The binder covered a patch on a HIRAN domain-containing protein from Acinetobacter, where short stretches of strand met two loops. One loop presented a proline, a phenylalanine and a lysine, while the other loop and the strands offered valines, small polar residues and an arginine. The binder was a nanobody of 118 residues. All structures and effects described here were computed, and none was measured experimentally.

Target sequence: MVDIVGEQSYQANLRKIAGPKQEKSKYVEVMARVVSEPFNAYDKNAVKIEINGLTVGYLSRNDAKLLAGKVINKTVPALINGGWLDNDSEGSYGVKLGIQSLNELI

Starting nanobody: QVQLQESGGGLVQAGGSLRLSCAASGSLSSFDAMGWYRQAPGKEREFVAAILSSGATLYADSVKGRFTISRDNAKNTVYLQMNSLKPEDTAVYYCAVRARTPSGAIYWGQGTQVTVSS

This is the structural model for those sequences.
Amino acid sequence: MVDIVGEQSYQANLRKIAGPKQEKSKYVEVMARVVSEPFNAYDKNAVKIEINGLTVGYLSRNDAKLLAGKVINKTVPALINGGWLDNDSEGSYGVKLGIQSLNELI
Amino acid sequence: QVQLQESGGGLVQAGGSLRLSCAASGSLSSFDAMGWYRQAPGKEREFVAAILSSGATLYADSVKGRFTISRDNAKNTVYLQMNSLKPEDTAVYYCAVRARTPSGAIYWGQGTQVTVSS
């Protein structure tokens, strides 16, 4: 599976998709849209991740750079995990893409 | 400084077609990406289409199959052919380009109104 980044900025969206935090870590299987964002103000190679039309994060800068010059627009399996809250700790929601390599996005 | 001038907007009935043009003040070879955004009243500006310097194209799902982005390097112009227009396509359409520089500056046009009546 491939990790994404930036989920911290999209925790409200992830809560809408996966439900409120619970004592055990989430395990929500979904489909994610992986799409290039050529006018991203911070990275011309940016590749955005959407679930249910909501932004949930981006490919890392390093992974996005490996895809530079290509247009990405593909729907792949994804997993929402994390999102726990117990007496001792709290975890943010996270997202993993259900692909083995970035080549599956080309 | 890059100047962008949009044209081709207007009023059209549903099912109709319009072609938007965006003339750039300089060569299109100076850009990594060229594209179109739109903004309807009360909504955020949304991506419509892009063409990268490689010639690769990208479309929003809502317009795929109906809209075609293209360019004419001799005229320093980017086009958006809009077919099978729907009232939901009503918006101000903005041309955007990303400079082929380390900063990657983005330049925006002033916008052209497209109104699709039912």
């Amino acid at each position: 599976m491939v990790d994404i980044v930036g989920e911290q900025s999209y925790q409200a969206n992830l809560r809408k998709i996966a439900g409120p935090k619970q004592e055990k870590s989430k395990y929500v299987e979904v489909m994610a849209r992986v799409v290039s964002e050529p006018f991203n103000a911070y990275d011309k190679n940016a590749v955005k991740i959407e679930i249910n039309g909501l932004t949930v994060g981006y490919l890392s800068r390093n992974d996005a750079k490996l895809l530079a010059g290509k247009v990405i627009n593909k729907t792949v399996p994804a997993l929402i995990n994390g999102g726990w809250l117990d007496n001792d700790s709290e975890g943010s929601y996270g997202v993993k893409l259900g692909i083995q390599s970035l080549n599956e996005l080309i | 400084q890059v100047q962008l001038q949009e044209s081709g907007g207007g009023l059209v009935q549903a099912g109709g077609s319009l072609r938007l043009s965006c003339a750039a003040s300089g060569s299109l070879s100076s850009f990594d990406a060229m594209g179109w955004y739109r903004q309807a009243p009360g909504k955020e500006r949304e991506f419509v289409a892009a063409i990268l310097s490689s010639g690769a194209t990208l479309y929003a799902d809502s317009v795929k199959g109906r809209f075609t982005i293209s360019r004419d390097n001799a005229k320093n112009t980017v086009y958006l052919q809009m077919n099978s227009l729907k009232p939901e396509d009503t918006a101000v359409y903005y041309c955007a380009v990303r400079a082929r520089t380390p900063s990657g500056a983005i330049y925006w046009g002033q916008g052209t109104q497209v109104t699709v009546s039912s």

Residues are numbered sequentially along each chain, without an antibody numbering scheme. At the start, the nanobody surrounded the target's Phe39 with Ala33 from CDR1, Tyr37 from the framework, and Ala96, Arg98 and Ile106 from CDR3. Its CDR2 residues Leu52, Ala56 and Leu58 lay against the target's Val71, and its Asp32 and Asp61 formed salt bridges with the target's Lys44 and Arg33, respectively. Every substitution was made in the nanobody, and each trial was compared with the parent, meaning the best design up to that point.

In the first trial, predicted binding affinity following L28I/S54N turned out higher. Position 28, in CDR1, made no lasting contact with the target as either leucine or isoleucine. In CDR2, Ser54 had only grazed the target's Gly69, whereas the longer Asn54 formed a hydrogen bond to its backbone. That bond was the likelier source of the gain, although the two substitutions were not tested separately. The variant became the parent.

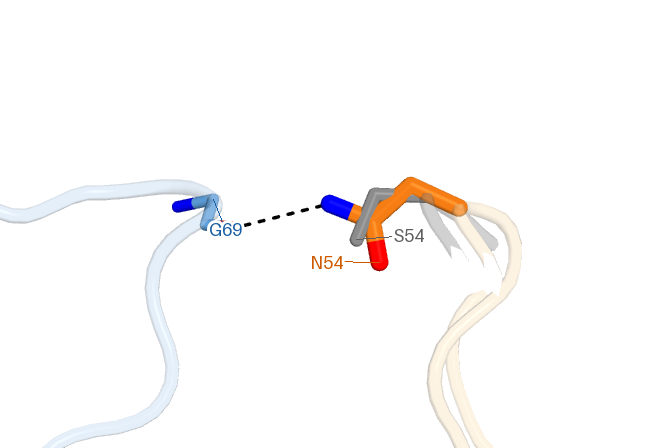
S54N beside the target's Gly69, with the old side chain in gray, the new one in orange and the target in blue. Only one of the repeated predictions is pictured each time, with dashes for its possible hydrogen bonds; the text follows the consensus of the predictions, so the two can differ.

Next came I28L/L58E, which greatly hurt predicted binding. The variant could not be placed reliably on the target. I28L merely restored the starting residue at a position away from the contacts. Leu58, however, had rested against the target's Val35, Ser36, Val71 and Asn73. Suspicion therefore fell on the glutamate, since a charge is costly to bury against valines.

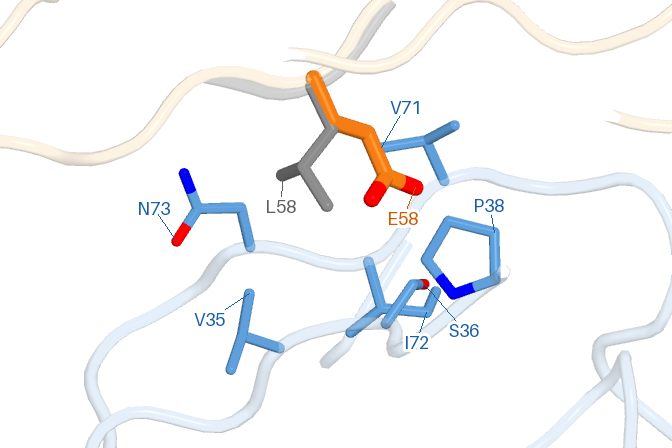
L58E laid onto the earlier design's pose, near the target's Val35, Ser36, Val71 and Asn73.

With D32Y/L58F in place, the binder was predicted to fall far short of the parent. Again no dependable binding mode emerged. Tyrosine removed the negative charge with which Asp32 had paired with the target's Lys44, and phenylalanine put a rigid ring where Leu58 had fitted against the strands. Either could have been damaging, and this trial could not separate them.

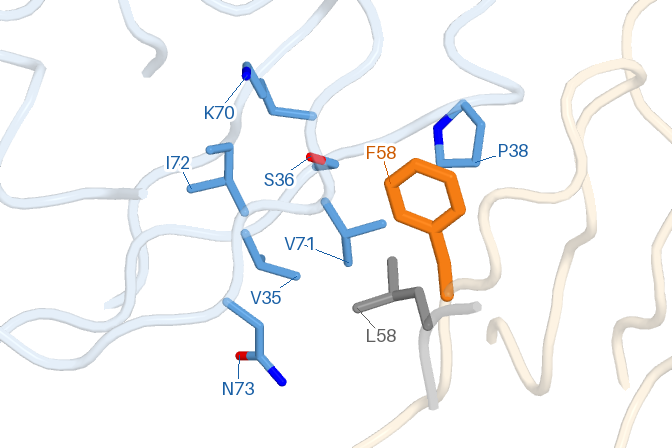
L58F with the target's Val35, Ser36, Pro38, Val71 and Asn73.

Our model suggested that T57A enhanced recognition of the target. This CDR2 position only brushed the target's Val71, both before and after, so its own contacts did not explain the gain. Nearby, the binder's Leu52 picked up a contact with the target's Gly69, and the smaller side chain may have let CDR2 settle differently. T57A was carried forward with L28I/S54N as the new parent.

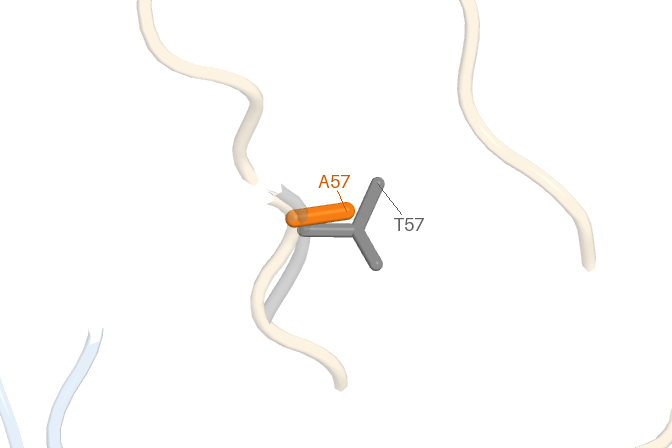
T57A, with no target residue close enough to be drawn.

Computed affinity following A56I came out lower. Like the alanine, Ile56 touched the target's Val71, but the binder's Leu52 lost its contact with the target's Gly69, and Asn54 lost its hydrogen bond to the same residue. The branched side chain probably held this part of CDR2 away from the target loop. The parent was kept.

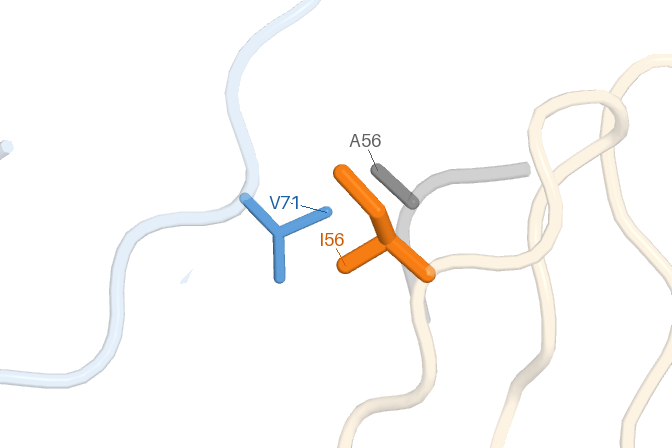
A56I next to the target's Val71.

The next trial, A50N/I106Y, was very harmful to predicted binding and gave no convincing complex. Ala50, in CDR2, had sat just at the edge of the target's Pro38 and Phe39, while Ile106 had leaned directly on Phe39. Both replacements added bulk and a polar group around these nonpolar rings. Crowding was a plausible cause, though neither substitution could be singled out.

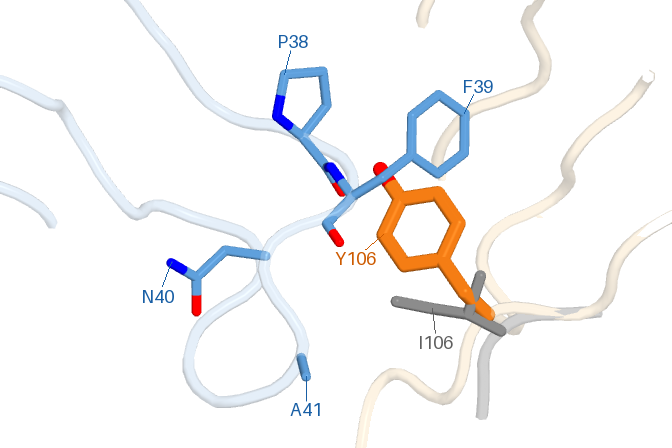
I106Y laid onto the earlier design's pose, near the target's Pro38, Phe39, Asn40 and Ala41.

Carrying M34K/L58E, the binder appeared in the model to underperform the parent by a wide margin. Its position on the target could not be established. Met34, in CDR1, had made only marginal contact with the target's Phe39. This residue usually points into a nanobody's core, so lysine may have disturbed the fold, while Glu58 again brought a charge to the valines that leucine had covered.

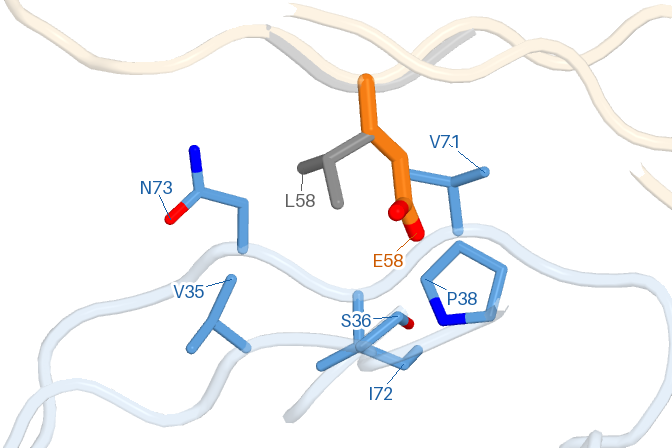
L58E laid onto the earlier design's pose, facing the target's Val35, Ser36, Val71 and Asn73.

The model indicated that A33P/L52E severely hindered recognition. Pro33 still touched the target's Phe39, but Glu52 gave up leucine's contacts with the target's Gly69 and Val71 and formed a salt bridge with its Lys44. The whole binder shifted, losing the Asp32 salt bridge, the Asn54 hydrogen bond and the Ala56 contact with Val71.

In the shifted pose, the binder's framework Glu44 paired with the target's Arg33 but also approached the target's like-charged Glu50. The new salt bridges evidently did not make up for the lost fit, though the blame could not be divided between the substitutions.

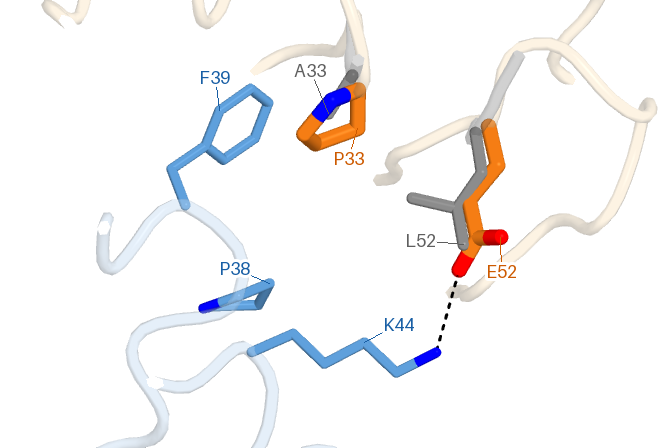
L52E and A33P with the target's Pro38, Phe39 and Lys44, the old binder laid onto the new pose.

Predicted affinity following L58V was lower than the parent's. Valine kept the contact with the target's Val71 and gained one with Pro38, but no longer reached Val35, Ser36 or Asn73. The binder's Ala50 also came to rest on the target's Phe39. Since valine is nonpolar too, the loss suggested that leucine's length mattered as well as its chemistry.

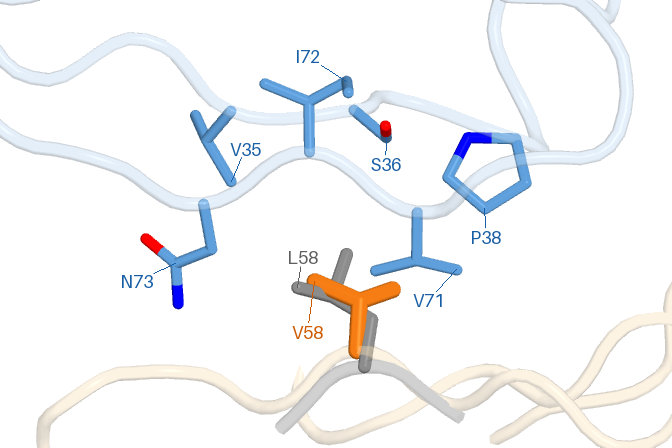
L58V among the target's Val35, Ser36, Pro38, Val71 and Asn73.

Turning to L58D/I106M, this pair badly hurt computed binding and left no trustworthy pose. Aspartate was both shorter than Leu58 and charged, a poor prospect for covering the target's valines. Methionine kept position 106 nonpolar but traded a compact, branched contact with the target's Phe39 for a flexible chain. Its own effect remained unknown.

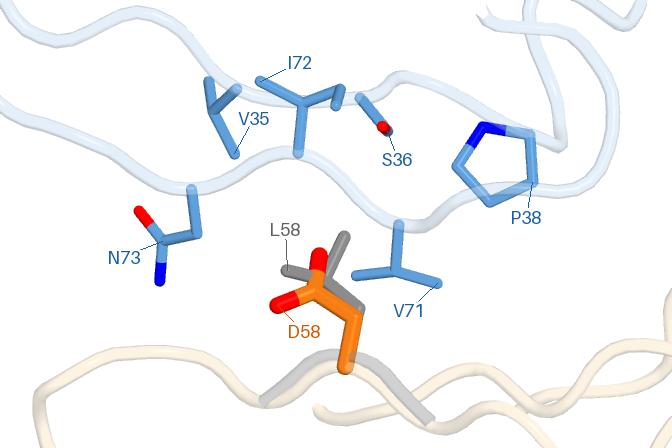
L58D laid onto the earlier design's pose, near the target's Val35, Ser36, Val71 and Asn73.

With I106F alone, the binder was expected to do far worse than the parent. Although larger than isoleucine, the new ring hardly contacted the target's Phe39. The binder's Ala50 gained a contact with Phe39, but Arg98 lost its hydrogen bond to the backbone of the target's Pro38. An aromatic ring seemed to fit this corner poorly and to unsettle its CDR3 neighbor.

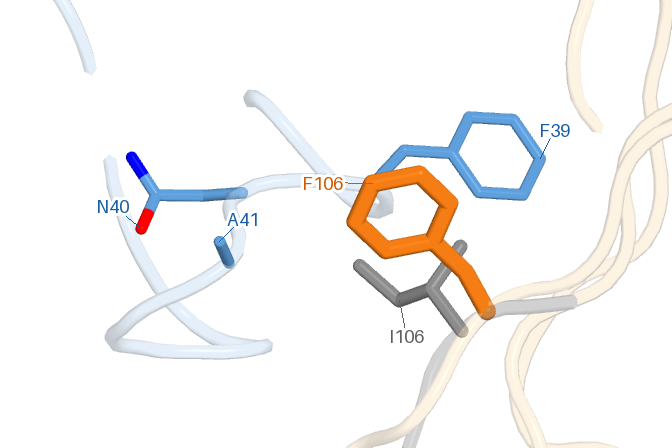
I106F beside the target's Phe39, Asn40 and Ala41.

According to our model, L58F by itself strongly hindered recognition. Phe58 touched the target's Ser36, Pro38 and Val71 but missed Val35 and Asn73. The binder's Leu52 and Ala56 both came off Val71, a loss that a new contact between Ala50 and the target's Phe39 apparently did not offset. The ring may have propped CDR2 away from the surface.

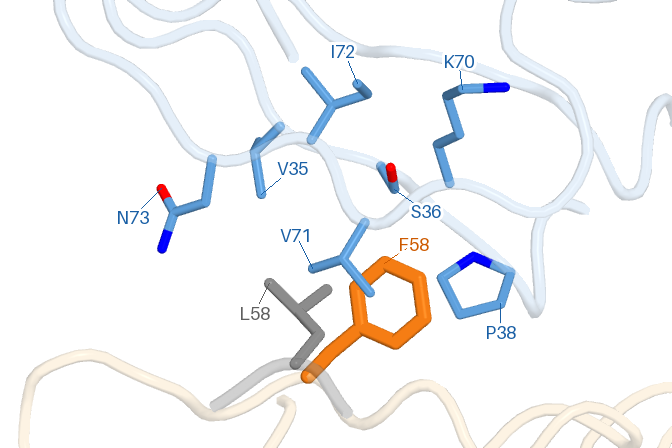
L58F against the target's Val35, Ser36, Pro38, Val71 and Asn73.

Modelled affinity following R98L turned out much lower. Arg98 had done two jobs, lying against the target's Phe39 and Lys44 while donating hydrogen bonds to the backbone of Pro38 and Asn40. Leucine preserved the packing but could not supply the bonds, and the binder's Leu52 also slipped off the target's Gly69. Nonpolar contact alone therefore seemed insufficient at this position.

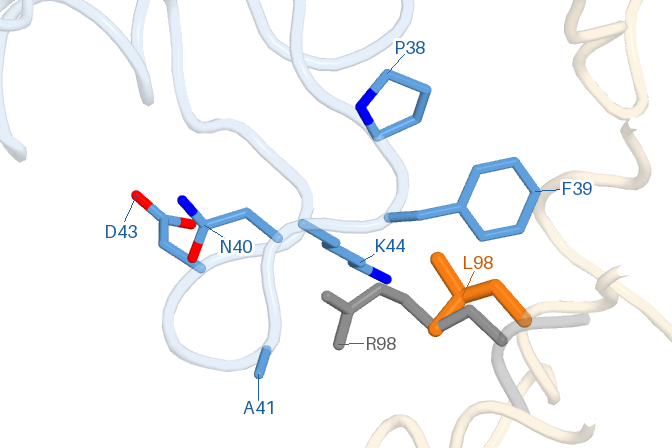
R98L with the target's Pro38, Phe39, Asn40 and Lys44.

Another trial concerned A33M, which was predicted to hurt binding greatly. Methionine reached the target's Pro38 as well as Phe39, and the binder's Phe47, Ala50 and Leu58 all gained contacts with Pro38. However, the Asp32 salt bridge to the target's Lys44 and the Asn54 hydrogen bond to its Gly69 disappeared. The longer side chain probably reseated the binder at the expense of these polar links.

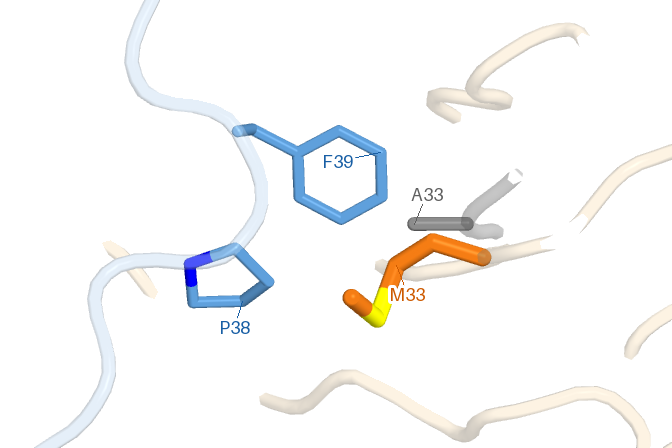
A33M next to the target's Pro38 and Phe39.

With only L58E in place, the binder appeared far weaker than the parent in the predictions. As in both earlier pairs containing it, no reliable complex formed. Glutamate here was thus enough to cause such a loss without a second substitution, presumably because its carboxylate would have to shed water to lie against the target's Val35 and Val71.

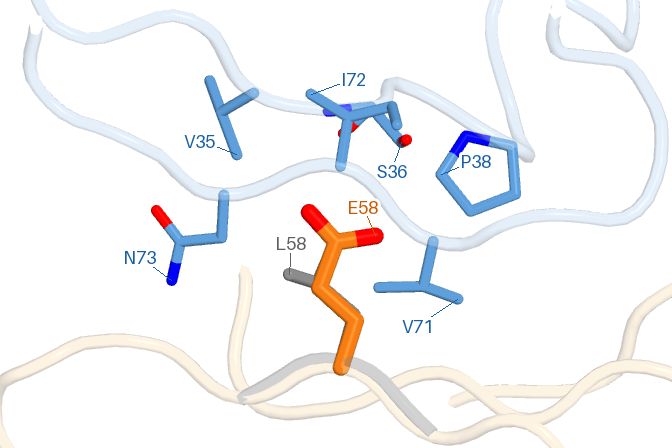
L58E laid onto the earlier design's pose, over the target's Val35, Ser36, Val71 and Asn73.

Our model suggested that L52H/R98V sharply impaired recognition, with no well-defined pose. Histidine placed a polar ring where Leu52 had covered the target's Gly69 and Val71. Valine, like leucine before it, could not reproduce the hydrogen bonds from Arg98 to the target's backbone. That loss might have been sufficient, so the trial said little about histidine itself.

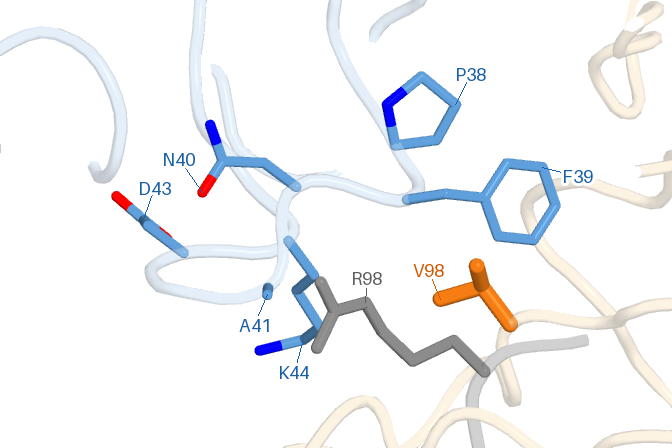
R98V with the target's Pro38, Phe39, Asn40 and Lys44.

Computed affinity following L58T came out lower. Of leucine's partners on the target, threonine retained only Val71. Elsewhere, the binder's Asp32 gained packing against the target's Lys44, and Ala50 against its Pro38. As with valine, a short, uncharged side chain cost less than glutamate or phenylalanine, but apparently left too much of the strand surface uncovered.

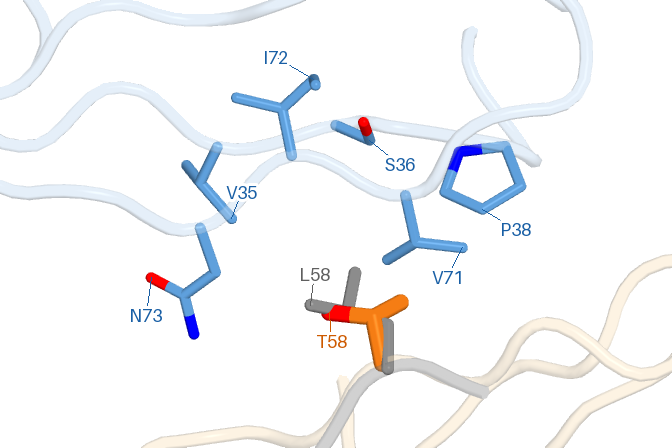
L58T among the target's Val35, Ser36, Pro38, Val71 and Asn73.

The best design overall was the one from the fourth trial, carrying L28I/S54N/T57A. Its predicted binding was far better than that of the starting nanobody, although confidence in the modelled interface was only moderate.

Final nanobody: QVQLQESGGGLVQAGGSLRLSCAASGSISSFDAMGWYRQAPGKEREFVAAILSNGAALYADSVKGRFTISRDNAKNTVYLQMNSLKPEDTAVYYCAVRARTPSGAIYWGQGTQVTVSS

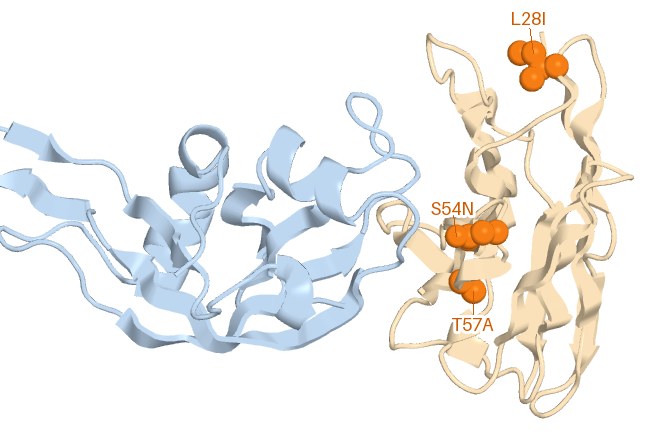
The whole final complex, with the target in pale blue, the binder in pale orange and the side chains that differ from the start as orange spheres.

The predictions favored a binder that enclosed the target's Phe39 closely, using Ala33, Tyr37, Ala96, Arg98 and Ile106. Alanine did better than methionine at position 33, and isoleucine better than phenylalanine at 106. Position 98 called for a long hydrogen-bond donor, arginine, able to reach the backbone of the target's Pro38 and Asn40.

Around the target's Val71, the predictions favored leucine at binder position 58, which also reached Val35, Ser36 and Asn73, and a small residue at 56. The best design paired these with Ala57, and with Leu52 and Asn54 against the target's Gly69. It also kept the salt bridges from Asp32 and Asp61 to the target's Lys44 and Arg33, though their individual worth was not tested. The changes to avoid were a negative charge, a ring or a shorter side chain at 58, extra bulk at 33, 56 or 106, and nonpolar packing gained at the cost of hydrogen bonds to the target's backbone.